Nanobody substitutions against a PepSY domain-containing protein

The target was a PepSY domain-containing protein from Nitrococcus mobilis.

Target sequence: MFAVMRNRFTGLALLLLGSLTHAEELDQDDARRLLEAGAIRPLSVILQTAQATRPGRVLEVELERESGQVIYEVEVIDRRGRIWELHIDAATGRLLRTEREK

Starting nanobody, numbered sequentially along the chain: QVQLQESGGGLVQPGGSLRLSCAASGRISSFNEMSWFRQAPGKEREFVATASSTDGSTFYADSVQGRFTVSRDNAKNTVYLQMNSLKPEDTAVYYCAILQVVGPVKARRYWGQGTQVTVSS

All structures, gains and losses described here were computed rather than measured.

The first variant changed valine 105 to glycine and alanine 107 to valine in the binder's CDR3. Val105 had rested against target Ala31, Leu35, Leu63 and Tyr72, while Ala107 had touched target Val61 and shared a backbone hydrogen bond with it. The variant scored far below the starting design, which remained the baseline. No reliable binding pose emerged. Stripping the side chain from a hydrophobic patch at position 105 was a plausible cause, though the substitutions were not separated.

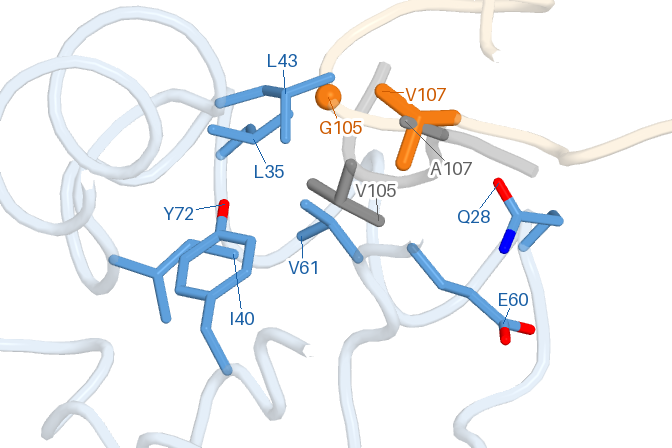
Valine 105 to glycine and alanine 107 to valine, overlaid on the earlier pose, with old side chains in gray, new ones in orange and target residues, including Leu35, Val61 and Tyr72, in blue. Throughout, dashed lines are the polar contacts of just the one model drawn; the text counts only contacts that most of the models share.

Phenylalanine 59 to tyrosine in CDR2 was paired with proline 104 to glutamate in CDR3. Phe59 had contacted target Gly56, Arg57, Asp78 and Arg79, and Pro104 had only grazed target Gln28, Arg32, Leu35 and Leu43. The pair was inferior by the score. Its placement on the target was uncertain, so contacts could not explain the loss.

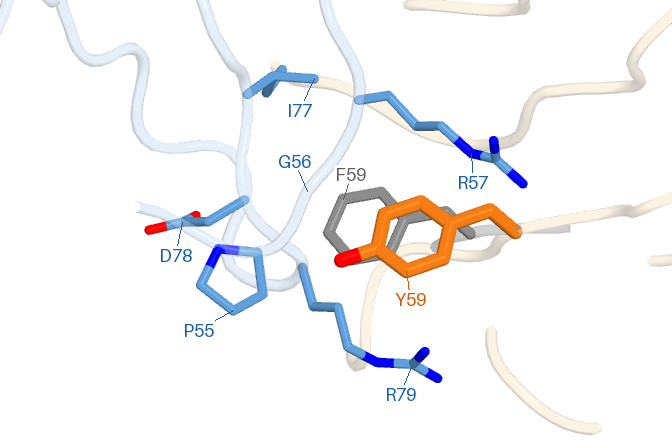
Phenylalanine 59 to tyrosine, near target Gly56, Arg57, Asp78 and Arg79.

In CDR1, glutamate 33 to leucine replaced a residue that formed a salt bridge with target Arg57. The predicted effect was strongly negative, and the complex could not be modelled with confidence. Leucine has no charge to pair with arginine, which probably accounted for the drop.

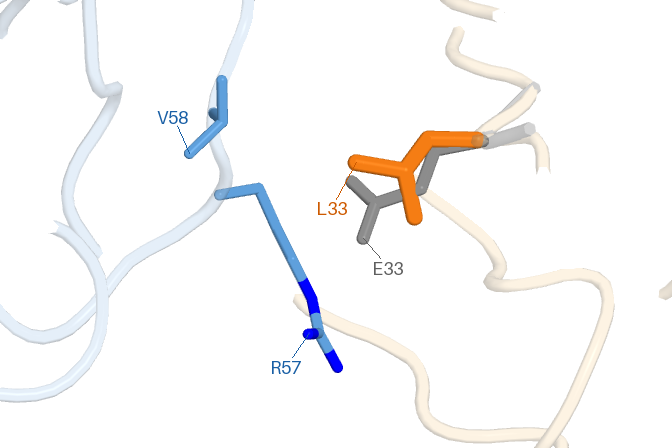
Glutamate 33 to leucine, overlaid on the earlier pose beside target Arg57 and Val58.

Alanine 107 to leucine enlarged the CDR3 residue that lay against target Val61 and bonded to its backbone. This variant scored above the baseline and took its place. Leu107 kept both interactions and also reached target Leu43. Nearby, binder Pro104 settled against target Gln28, while binder Val101 lost contact with Leu43. The longer side chain probably covered the hydrophobic surface more fully without disturbing the backbone pairing.

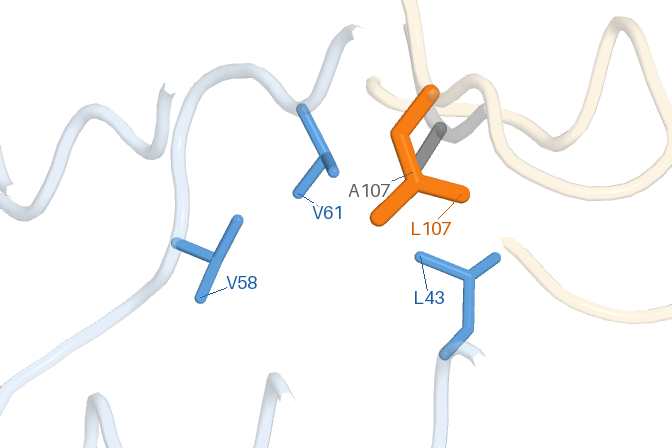
Alanine 107 to leucine, with target Leu43, Val58 and Val61.

On the Leu107 baseline, threonine 58 to aspartate in CDR2 accompanied glycine 103 to alanine in CDR3. Thr58 had made no lasting target contact, and Gly103 had only brushed target Gln28. The combination was expected to reduce affinity. Asp58 found no steady partner, and Ala103 pressed against Gln28, but binder Pro104 lost contact with target Gln28 and Arg32. The added methyl group may have displaced the loop, although a cost from the aspartate could not be excluded.

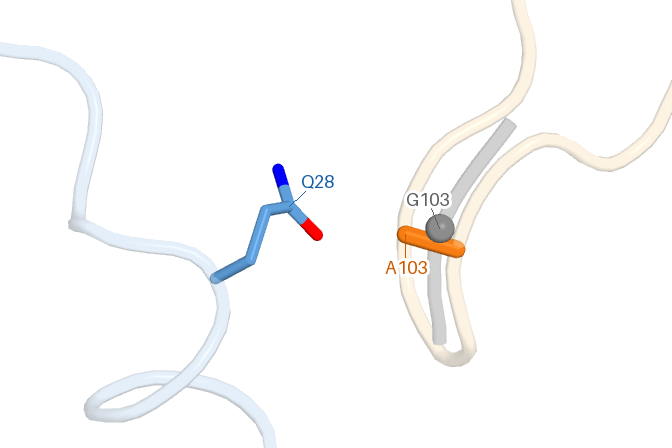
Glycine 103 to alanine, beside target Gln28.

Glutamate 33 to proline put a ring in place of the binder's salt-bridge partner for target Arg57. The result was far inferior by the score. Pro33 held no stable contact with the target, and a new contact between binder Lys106 and target Glu62 did not compensate. Loss of the charge pair was again the likely reason.

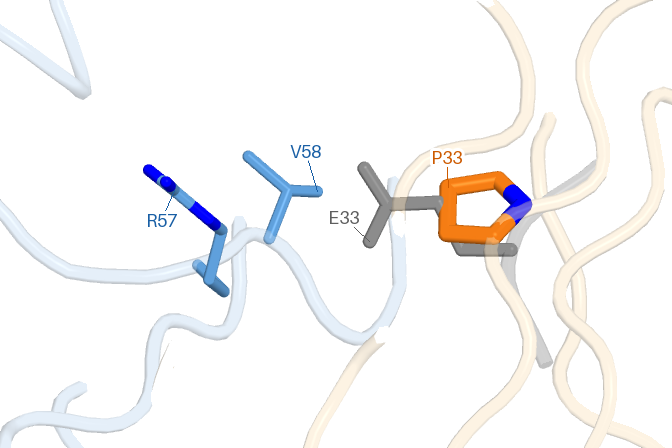
Glutamate 33 to proline, with target Arg57 and Val58.

The next variant combined leucine 107 to threonine with arginine 109 to tyrosine in CDR3. In the baseline, Leu107 touched target Leu43 and Val61, and Arg109 lay on target Leu59. The predicted effect was negative. Thr107 retained the interactions with Val61 and added a hydrogen bond to its backbone, but no longer reached Leu43. Tyr109 stayed on Leu59. The extra polar bond may have been a poor trade for hydrophobic coverage, though the tyrosine could also have contributed.

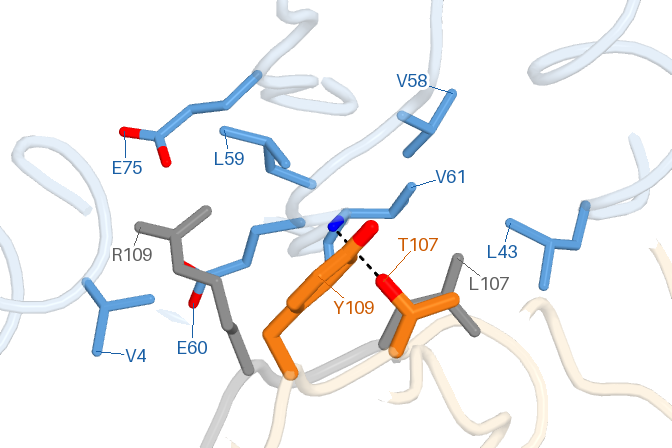
Leucine 107 to threonine and arginine 109 to tyrosine, near target Leu43, Leu59 and Val61.

Glutamate 33 to tyrosine and arginine 109 to serine altered the binder residues that met target Arg57 and Leu59, respectively. The variant scored below the baseline. Tyr33 lay against Arg57 without a salt bridge, Ser109 hydrogen-bonded to the Leu59 backbone in place of the earlier packing, and binder Phe59 lost contact with Arg57. An aromatic ring can stack on arginine, which may have partly offset the missing charge.

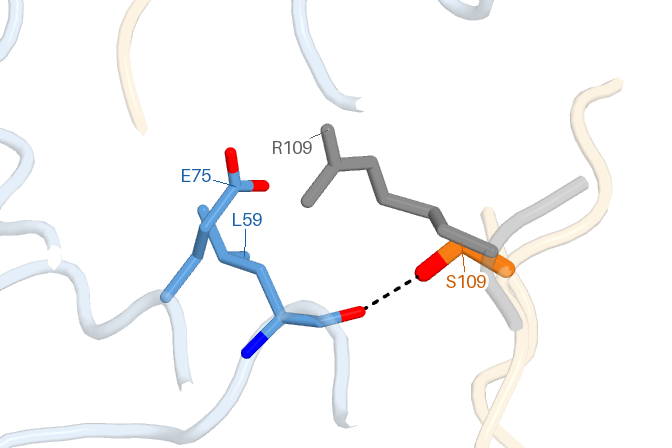
Arginine 109 to serine, with target Leu59 and Glu75.

Serine 57 to tryptophan in CDR2 came with leucine 99 to phenylalanine in CDR3. Binder Ser57 had no persistent contact in this baseline, whereas Leu99 sat against target Val58 and Leu59. The substitutions were expected to reduce affinity greatly, and no dependable pose was found. Either bulky ring might have crowded the interface.

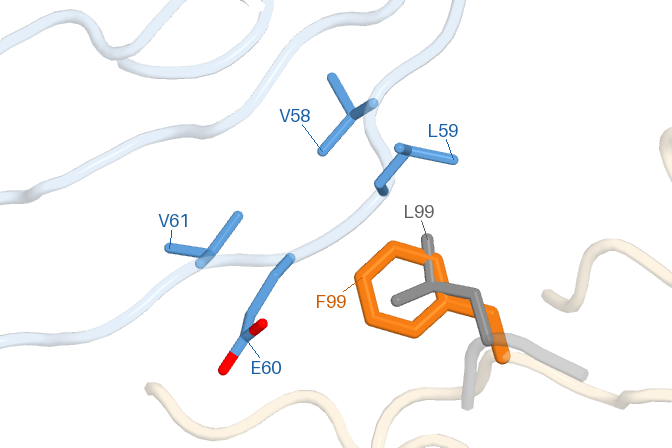
Leucine 99 to phenylalanine, alongside target Val58, Leu59, Glu60 and Val61.

Glutamate 33 to glutamine was tried with glycine 103 to alanine, changing the binder's salt bridge to target Arg57 and its faint contact with target Gln28. This variant scored far below the baseline and could not be placed reliably. Glutamine has nearly the shape of glutamate but is neutral, so the result fitted a need for charge at position 33, with the caveat that Ala103 was also present.

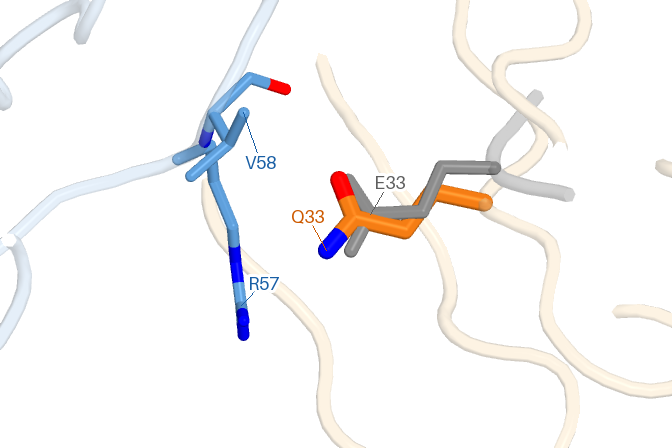
Glutamate 33 to glutamine, near target Arg57 and Val58.

Within CDR3, glutamine 100 to methionine was combined with arginine 109 to isoleucine. Gln100 had lacked a steady target contact, and Arg109 had rested on target Leu59. The variant was superior by the score, and both substitutions were carried into the baseline. Met100 also had no steady partner, while Ile109 kept the Leu59 contact and added a backbone-to-backbone hydrogen bond with it. Binder Leu107 gained target Leu47, and framework Glu44 gained target Gly81. In exchange, binder Phe47 left target Ile77, and binder Phe59 left target Gly56 and Arg57. Isoleucine favors an extended backbone and may have helped CDR3 pair with the target strand, but neither substitution was tested alone.

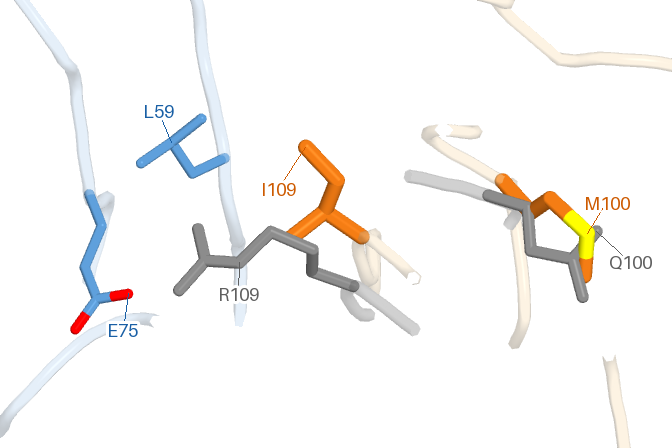
Arginine 109 to isoleucine and glutamine 100 to methionine, with target Leu59 and Glu75.

Threonine 50 to alanine in CDR2 and proline 104 to lysine in CDR3 were made on that baseline. Thr50 had touched target Arg57, and Pro104 had lain against target Gln28 and Arg32. The predicted effect was large and negative, with no trustworthy pose. Lost packing on Arg57, a looser loop or a positive charge near Arg32 could each have played a part.

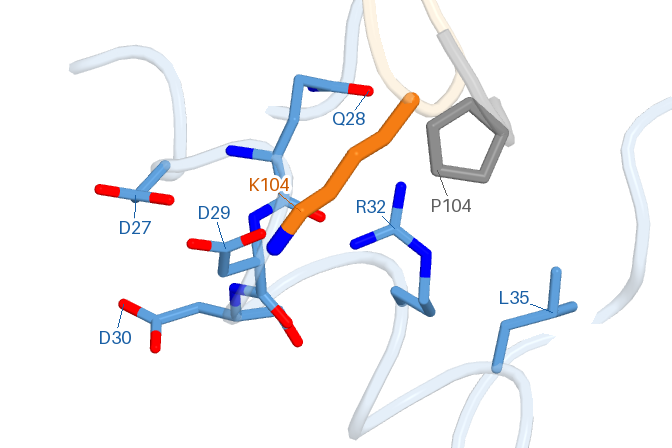
Proline 104 to lysine, overlaid on the earlier pose near target Gln28, Arg32 and Leu35.

Proline 104 to valine changed only the binder residue facing Gln28 and Arg32 on the target helix. It proved far inferior by the score, and the binding mode became uncertain. Since valine is also small and nonpolar, proline's ring and its restraint on the backbone were probably what mattered.

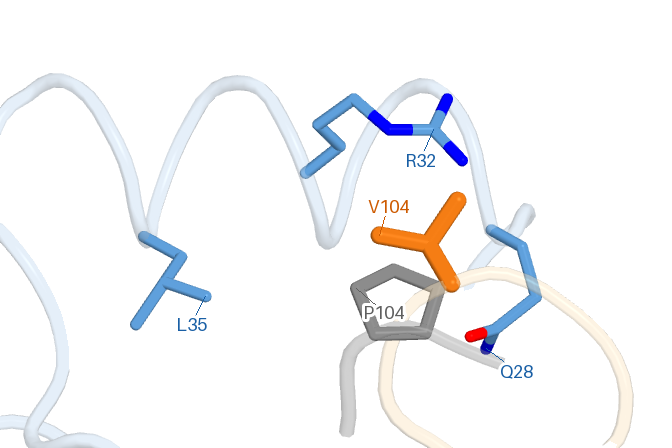
Proline 104 to valine, overlaid on the earlier pose with target Gln28, Arg32 and Leu35.

Proline 104 to leucine and leucine 107 to proline exchanged two CDR3 residues. The former had contacted target Gln28 and Arg32, and the latter target Leu43, Leu47 and Val61. The exchange was expected to reduce affinity sharply, and it gave no convincing complex. Proline lacks a backbone amide hydrogen, so at position 107 it may have broken the pairing with Val61, adding to the cost of removing Pro104.

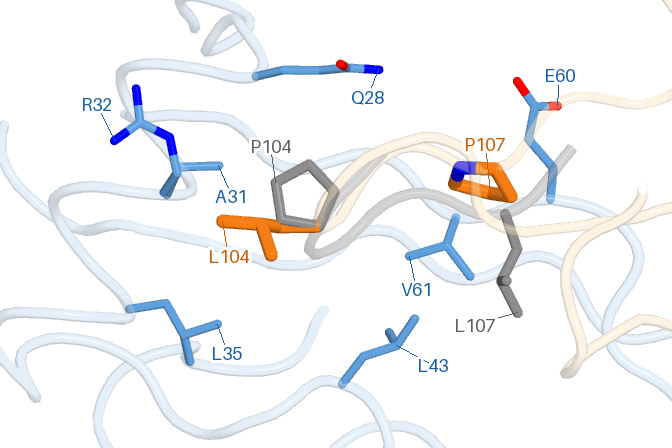
Leucine 107 to proline and proline 104 to leucine, among target Gln28, Arg32, Leu43 and Val61.

Arginine 108 to glutamate reversed the charge of a CDR3 residue that only skimmed target Leu59. The variant scored far below the baseline and had no well-defined pose. So slight a contact did not explain the loss. Repulsion from acidic target residues such as Glu60, or a change in loop shape, was possible.

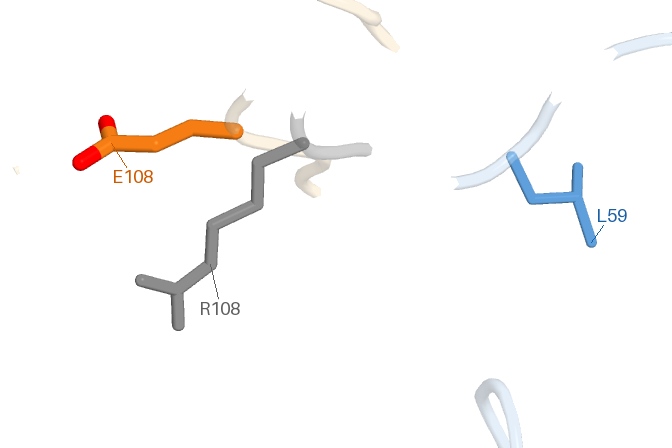
Arginine 108 to glutamate, overlaid on the earlier pose beside target Leu59.

Glutamate 33 to proline was repeated on the current baseline, where binder Glu33 still paired with target Arg57. Its predicted effect was again strongly negative, this time without a reliable pose. The altered CDR3 apparently had not made the salt bridge dispensable.

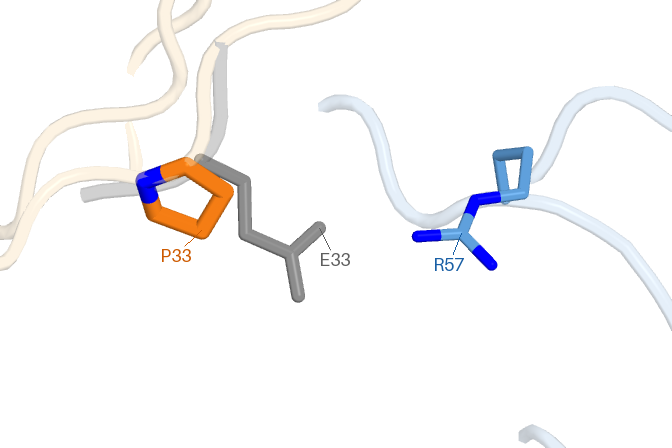
Glutamate 33 to proline, overlaid on the earlier pose next to target Arg57.

Threonine 50 to alanine and arginine 108 to alanine shortened two binder side chains, one resting on target Arg57 and the other just reaching target Leu59. The pair was far inferior by the score, and its position on the target was unresolved. Lost packing or lost support for CDR3 may have been responsible, but the two could not be told apart.

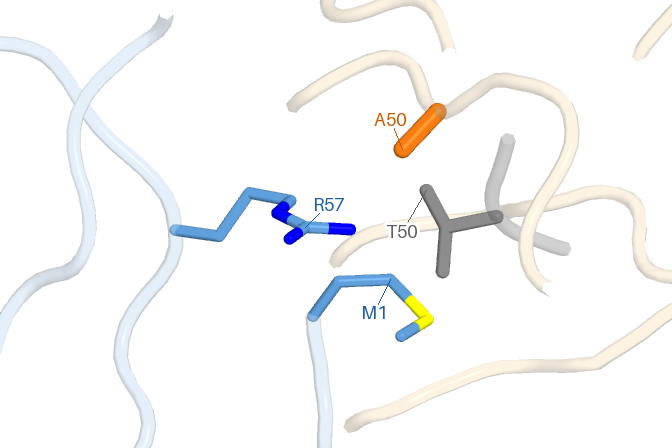
Threonine 50 to alanine, with target Met1 and Arg57.

The best design overall carried alanine 107 to leucine, glutamine 100 to methionine and arginine 109 to isoleucine. It scored far above the starting nanobody, and its interface was predicted with confidence.

Final sequence: QVQLQESGGGLVQPGGSLRLSCAASGRISSFNEMSWFRQAPGKEREFVATASSTDGSTFYADSVQGRFTVSRDNAKNTVYLQMNSLKPEDTAVYYCAILMVVGPVKLRIYWGQGTQVTVSS

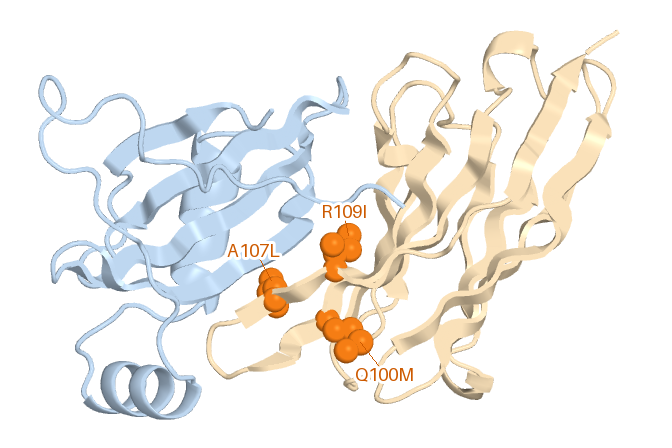
The whole final complex, with the target in pale blue, the binder in pale orange and the side chains that differ from the start as orange spheres.

The predictions favored a CDR3 that paired its backbone with target Leu59 and Val61 and covered the adjoining hydrophobic surface with aliphatic side chains. On the binder, that meant leucine at 107 to reach target Leu43 and Leu47, isoleucine at 109 (tested only with Met100) and leucine at 99 on target Leu59, and valine at 105 against target Leu35, Leu63 and Tyr72. They also favored proline at 104 against the target helix and glutamate at 33 opposite target Arg57, which binder Phe47 and Thr50 also contacted. Salt bridges from binder Lys106 to target Glu25 and from binder Glu44 to target Arg100 were present but never tested. The clearest things to avoid were removing the charge at binder position 33, replacing Pro104 and making position 108 acidic. Paired substitutions argued more tentatively against alanine at 50 or 103, glycine at 105, threonine or proline at 107, and large aromatic rings at 57 or 99.